# Mutating a minibinder against a Calditrichota translation initiation factor

The target was a translation initiation factor from Calditrichota, possibly a single domain of it.

Target sequence: MNRKNLVYSTVPDWQKEEEKVHSSQVPLPGQTAHLYRERKGRGGKTVTVIKNLQGDLKTLQKELQRHCGSGGSLKNNHIEIQGDHRQKAAEFLQKKGCKTKFIGG

Starting minibinder: NLLEILEKYKDNPDGFAEKAQEFNHKSEPVMDIIIDLGNILFKLNDEDLDEDDEKKIEKEIDILEKKVKKLSKKDKEIYDEFIRRLQ

Here is the predicted structure of the unmutated complex.
């Protein structure tokens, strides 16, 4: 009978702490989202990039994508949404109590 | 099937999005699948696609196929209509 591996083989303590850090520790109200437009991908299509947010960004990403009706990704704590959706994203975030700031043109 | 859809739309994500918006509010489970498919297309259009992204795409396709298999009969009909309009 293996004393340590059998008792704690499923989830180590450090993994539980990472899950807590990734789950909504920081509420969206009181934050300020920075909203960019970038060109990306084949053909230089417009992408909306949302930065300067903390918390459960995977859930926020899905909500934003439903609101905008577009695909996207979460990379480096930045939410990317296909298309020019800065205004739609701002409206959704403001309903959630988040301030918004358009960066660049 | 999904692979044919992905190949057709990997260079036309805006065309996919137009058709996806026609199904907004028809079914929450189907819309989840439609958004997940849009996310795969977004990654496939990326010029900076790396090996970690490719592994994530493979897992996302597998998860998506399982989600389609678990749809109710009603939602499967809605999903099939969406797929038909993409073709």
């Amino acid at each position: 009978m293996n004393r340590k591996n059998l008792v704690y083989s499923t989830v180590p303590d450090w993994q539980k702490e990472e899950e807590k850090v990734h789950s909504s520790q920081v509420p969206l109200p009181g934050q300020t989202a920075h909203l960019y437009r970038e060109r990306k991908g084949r053909g230089g299509k417009t992408v909306t990039v949302i930065k300067n947010l903390q918390g459960d960004l995977k859930t926020l990403q899905k909500e934003l994508q439903r609101h905008c009706g577009s695909g996207g990704s979460l990379k480096n704590n930045h939410i990317e949404i296909q298309g020019d959706h800065r205004q739609k994203a701002a409206e959704f975030l403001q309903k959630k109590g988040c301030k918004t700031k358009f960066i660049g043109g | 099937n999904l692979l044919e859809i992905l190949e057709k739309y990997k260079d036309n994500p805006d065309g996919f999005a137009e058709k996806a918006q026609e199904f907004n509010h028809k079914s929450e489970p189907v819309m989840d699948i439609i958004i997940d498919l849009g996310n795969i297309l977004f990654k496939l259009n990326d010029e900076d696609l790396d090996e970690d992204d490719e592994k994530k795409i493979e897992k996302e396709i597998d998860i998506l196929e399982k989600k389609v298999k678990k749809l109710s009969k009603k939602d499967k009909e809605i999903y099939d209509e969406f797929i038909r309009r993409l073709q």

All structures and binding outcomes described here were computed, not measured.

## 1. M31K and R85Y

With M31K and R85Y, predicted affinity was higher than for the starting design. In the binder's third helix, M31 had only grazed target R66. Lysine lay against that arginine and hydrogen-bonded to its backbone, despite their like charges. Binder position 85, in the fifth helix, had no lasting target contact as either residue. K31 offered the more direct explanation, but was not tested alone. Both mutations were kept.

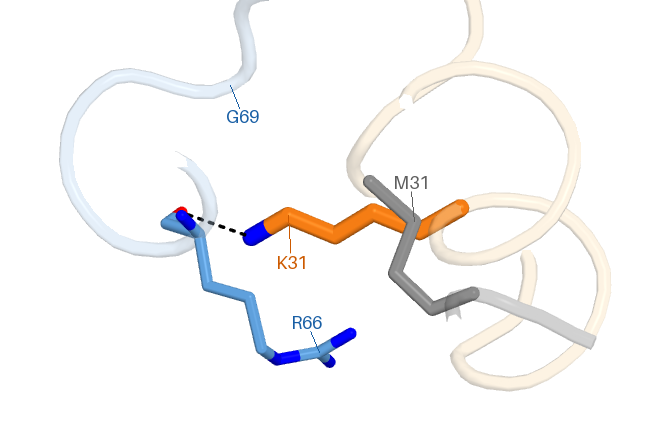
M31K near target R66 and G69, with the old side chain gray, the new one orange and target residues blue. Throughout, dashed lines are the polar contacts of just the one model drawn; the text follows the consensus of the predictions, so the two can differ.

## 2. F42A and N45D

Predicted affinity fell sharply with F42A and N45D, and no reliable pose emerged. In the binder's third helix, F42 had covered target K45, V47, G72, S73, E80 and Q82, while N45 had hydrogen-bonded to target K45 and the R42 backbone. Losing the large ring was a plausible cause, though the mutations were not separated. Both were discarded.

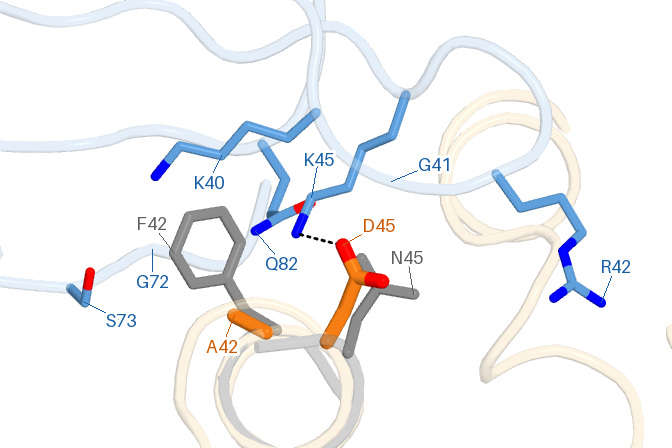
F42A and N45D among target residues including R42, K45, G72 and Q82.

## 3. G38D and N45D

The pairing of G38D and N45D was computed to be unfavorable and was dropped. Binder D38, in the third helix, hydrogen-bonded to the backbone of target G71, which glycine had scarcely reached. Binder D45 formed a salt bridge with target K45, but binder D11 lost its own with target R42. The new bonds may not have repaid the cost of stripping water from the carboxylates.

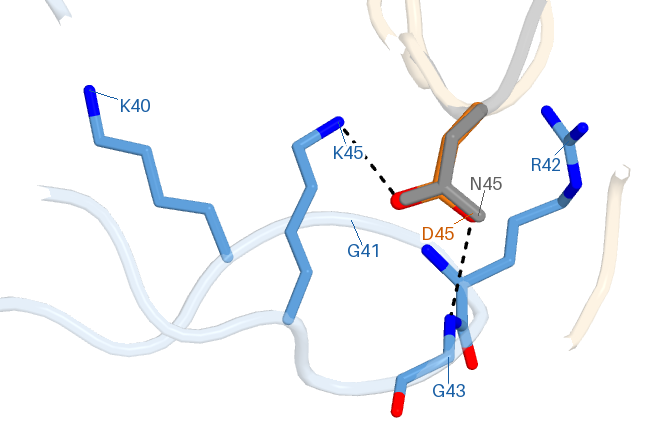
N45D with target K40, G41, R42, G43 and K45.

## 4. A17R and K31A

A17R with K31A gave a much lower predicted affinity and no trustworthy pose, so neither was retained. The variant put a long, positive side chain in the binder's second helix, where alanine had just brushed target Q82. It also removed the lysine that had engaged target R66. Either change could have been responsible.

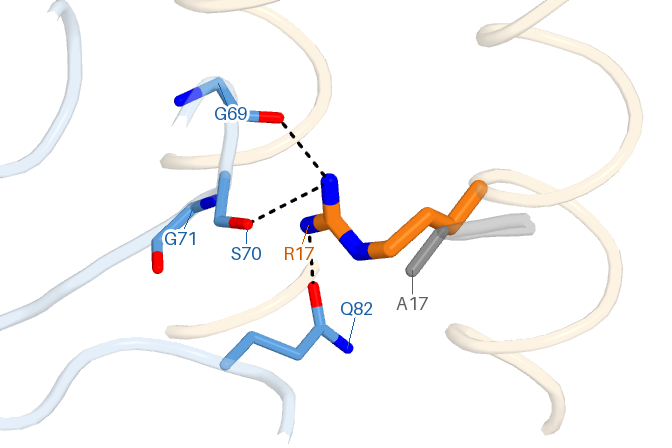
A17R beside target G69, S70, G71 and Q82.

## 5. G38S

On its own, G38S greatly decreased predicted affinity and was rejected. Serine made as little contact with target G71 as glycine had. Elsewhere, binder Q21 and N24 lost hydrogen bonds to the backbones of target C68 and G69, respectively. Even a small side chain here may have disturbed how the binder sat.

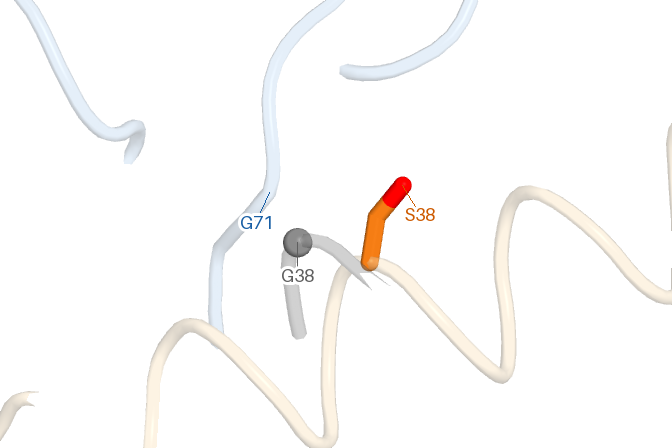
G38S opposite target G71.

## 6. A17D and L49Y

Predicted affinity increased with A17D and L49Y. Where alanine had contributed little, binder D17 hydrogen-bonded to target S70 and H85 and rested against Q82. Its neighbors gained hydrogen bonds too: binder D14 to target T46, and binder Q21 to target K88. Binder loop position 49 had no steady contact before or after. A short acceptor seemed well matched to this polar patch, although D17 was not tested separately. This variant became the best design so far.

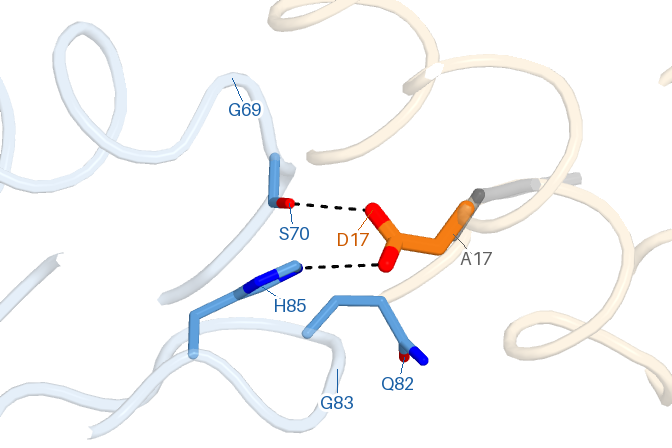
A17D with target G69, S70, Q82, G83 and H85.

## 7. I35L and D46S

Together, I35L and D46S were computed to be strongly unfavorable. In the binder's third helix, I35 had lain across target Q65, R66, G69 and S70, but leucine held only Q65 and R66. In the following loop, serine could not replace the salt bridge from binder D46 to target K75. Both packing and charge pairing had been lost, and the variant was set aside.

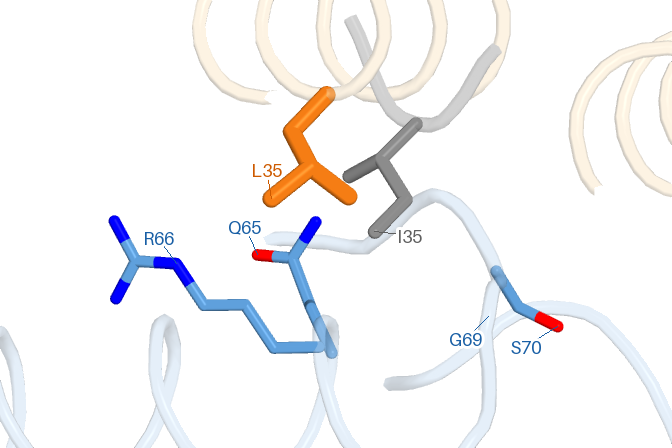
I35L against target Q65, R66, G69 and S70.

## 8. N39L and F42I

The variant carrying N39L and F42I had a far lower predicted affinity and was not kept. The amide of binder N39, in the third helix, had hydrogen-bonded to target Q65 and the G72 backbone, whereas leucine could only lean on G71 and G72. Binder I42 no longer reached target K45, V47, S73 or E80. Nonpolar character alone seemed a poor substitute for the amide and the ring.

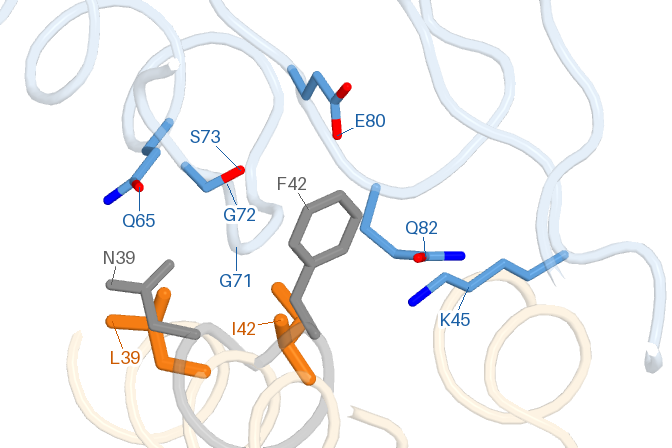
N39L and F42I with target residues including Q65, G71, G72 and Q82.

## 9. D11Q and Q21N

D11Q and Q21N lowered predicted affinity, and both were abandoned. Neutral glutamine gave up the salt bridge from binder loop residue D11 to target R42. In the second helix, binder Q21 had hydrogen-bonded to target S70, K88 and the backbones of C68 and G69. Asparagine lost these bonds, probably because the same amide sat on a shorter stem.

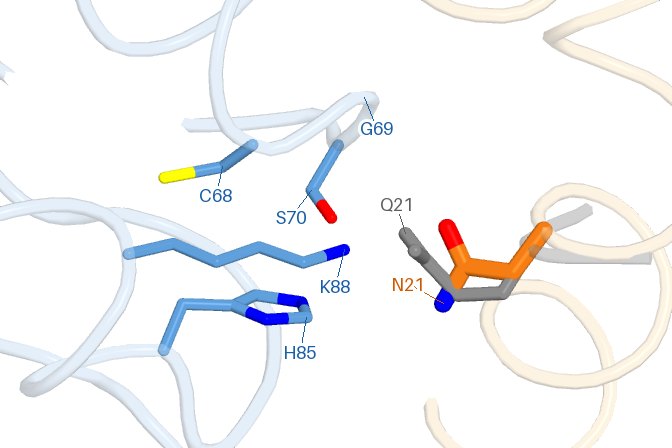
Q21N facing target C68, G69, S70, H85 and K88.

## 10. G38S

Tried again, now with D17 and Y49 in the binder, G38S decreased predicted affinity. This time serine hydrogen-bonded to the backbone of target G71, but binder D14 lost its hydrogen bonds to target T46. A local gain apparently came at the expense of the wider fit, and glycine stayed.

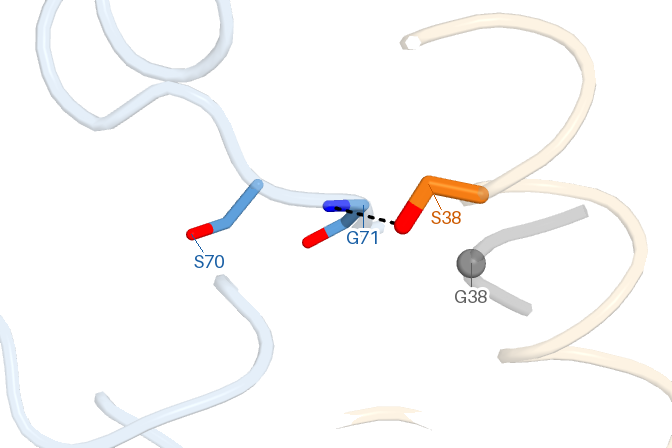
G38S near target S70 and G71.

## 11. F42E

F42E was computed to be unfavorable and was not adopted. Glutamate formed a salt bridge with target K45, but gave up the ring's broad packing and brought a negative charge close to target E80. The new ion pair probably offset only part of those costs.

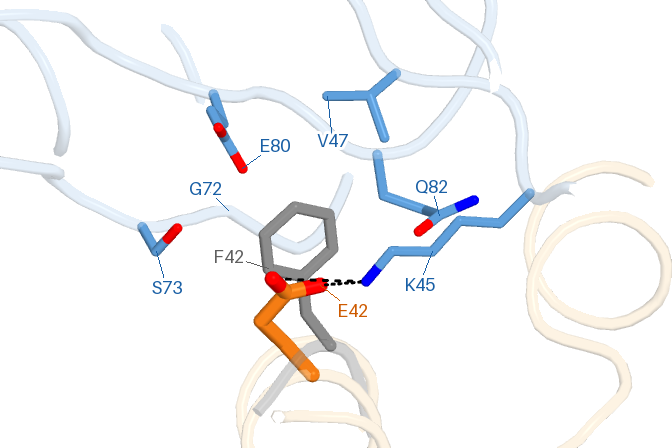
F42E with target K45, V47, G72, S73, E80 and Q82.

## 12. N24V

Predicted affinity was higher with N24V, which joined the best design so far. In the binder's second helix, asparagine had hydrogen-bonded to the backbone of target G69, and valine packed against that residue instead. Glycine leaves its backbone accessible, so a compact nonpolar group may have gained more there than a hydrogen bond competing with water.

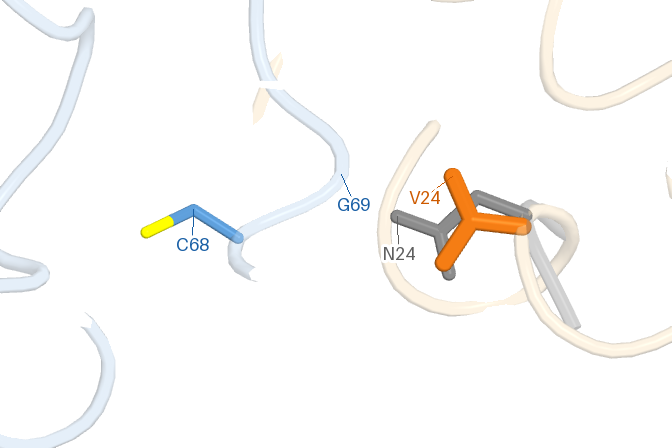
N24V next to target C68 and G69.

## 13. F42I

By itself, F42I caused a large decrease in predicted affinity. Isoleucine touched only target G71 and G72, and binder D11 and L44 lost their bonds to target R42. A branched side chain apparently could not span the target's strands as the flat ring had, so phenylalanine remained.

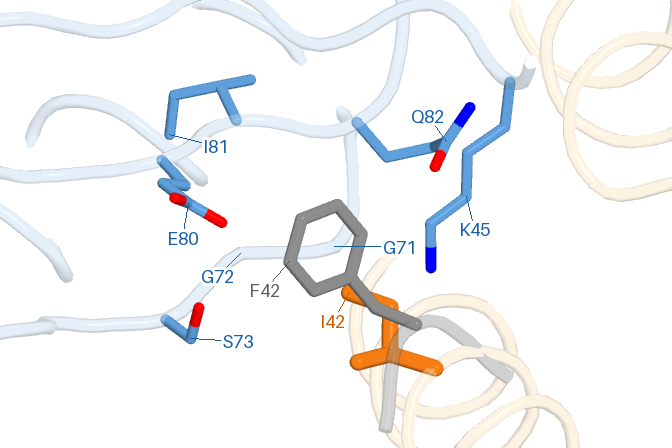
F42I with target residues including K45, G71, G72, E80 and Q82.

## 14. I35L

Predicted affinity was much lower with I35L alone, and isoleucine was retained. Leucine met the same target residues, Q65, R66, G69 and S70, while binder D14 and Q21 lost packing against target T46 and H85, respectively. These modest changes did not explain so large a drop, though the position of the side chain's branch may have mattered.

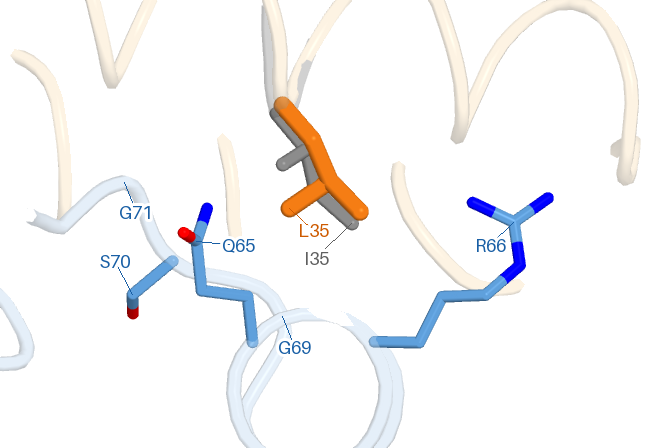
I35L with target Q65, R66, G69, S70 and G71.

## 15. D14T and L44F

Combining D14T with L44F reduced predicted affinity, and neither was carried forward. Binder T14, in the second helix, still hydrogen-bonded to target Q82 and the T46 backbone. However, it lost aspartate's bond to the T46 side chain and its packing on target K45 and T46. Binder F44, in the third helix, kept leucine's backbone bond to target R42 and added nothing. The losses at position 14 were a plausible but unproven cause.

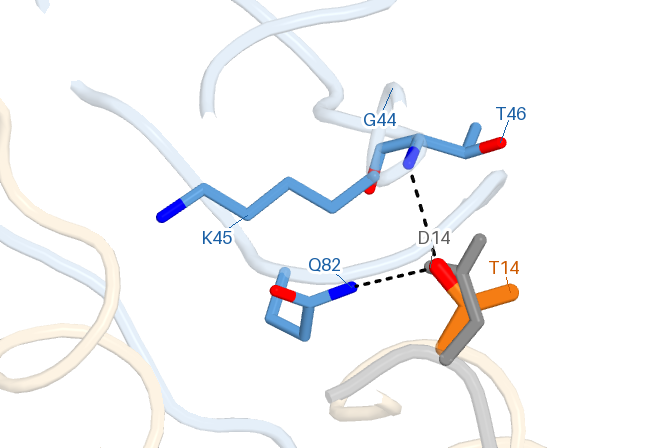
D14T beside target G44, K45, T46 and Q82.

## 16. I35W and F42G

I35W with F42G was computed to be highly unfavorable, yielded no dependable pose and was rejected. Tryptophan may have been too bulky for the spot beside target Q65 and R66, while glycine removed the binder's broadest packing side chain altogether. Their effects could not be told apart.

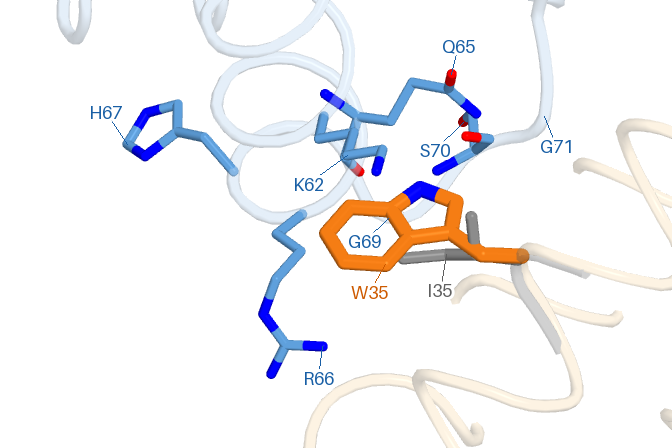
I35W, laid onto the earlier design's pose, with target residues including Q65, R66, G69 and S70.

## 17. D11Y and E28L

Predicted affinity was essentially unchanged by D11Y and E28L, so the best design so far stood. Binder Y11 lay against target R42 in place of the salt bridge. In the third helix, leucine lost the salt bridge from binder E28 to target R66. Either these ion pairs mattered little, or the tyrosine's packing made up for them.

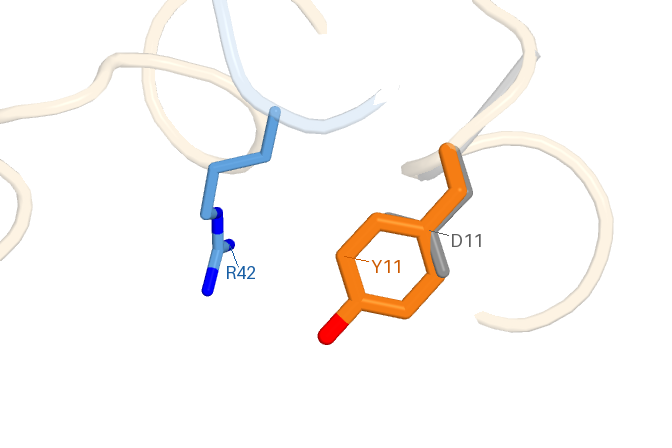
D11Y alongside target R42.

## What the predictions favor

The best design overall was variant 12, carrying A17D, N24V, M31K, L49Y and R85Y. Its modelled interface was reliable, and its predicted affinity was far higher than that of the starting design.

Final sequence: NLLEILEKYKDNPDGFDEKAQEFVHKSEPVKDIIIDLGNILFKLNDEDYDEDDEKKIEKEIDILEKKVKKLSKKDKEIYDEFIRYLQ

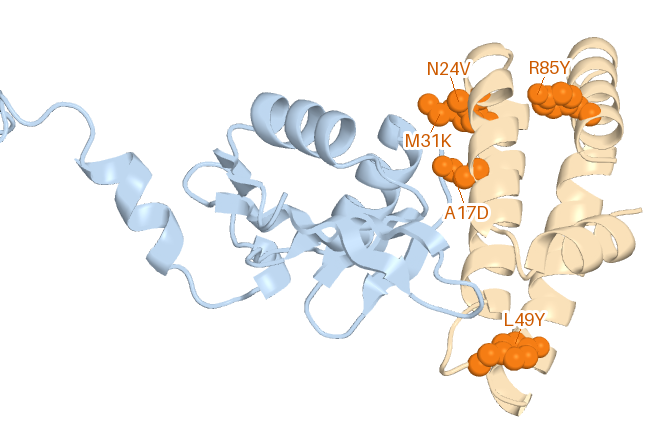
The final complex, with the target pale blue, the binder pale orange and side chains that differ from the start as orange spheres.

The predictions favored a binder whose third helix offered an aromatic ring at position 42 across the target's strands, isoleucine at 35 beside target Q65 and R66, and glycine at 38 opposite target G71. On the second helix, they favored compact, nonpolar valine at 24 against target G69. These positions had the clearest support, since each was mutated alone.

Paired mutations suggested a polar network around that core. It included binder aspartates at 14 and 17, facing target T46, Q82, S70 and H85, and a full-length glutamine at 21. Binder asparagines at 39 and 45, lysine at 31 against target R66, and aspartate at 46 against target K75 completed it. Binder D11 and E28 appeared replaceable, at least together, and Y49 and Y85 had no evident role at the interface.

The predictions argued against replacing binder F42, reshaping I35, adding a side chain at 38, or shortening the polar residues that reached the target. A new hydrogen bond or salt bridge was not enough when it came at the cost of the surrounding fit.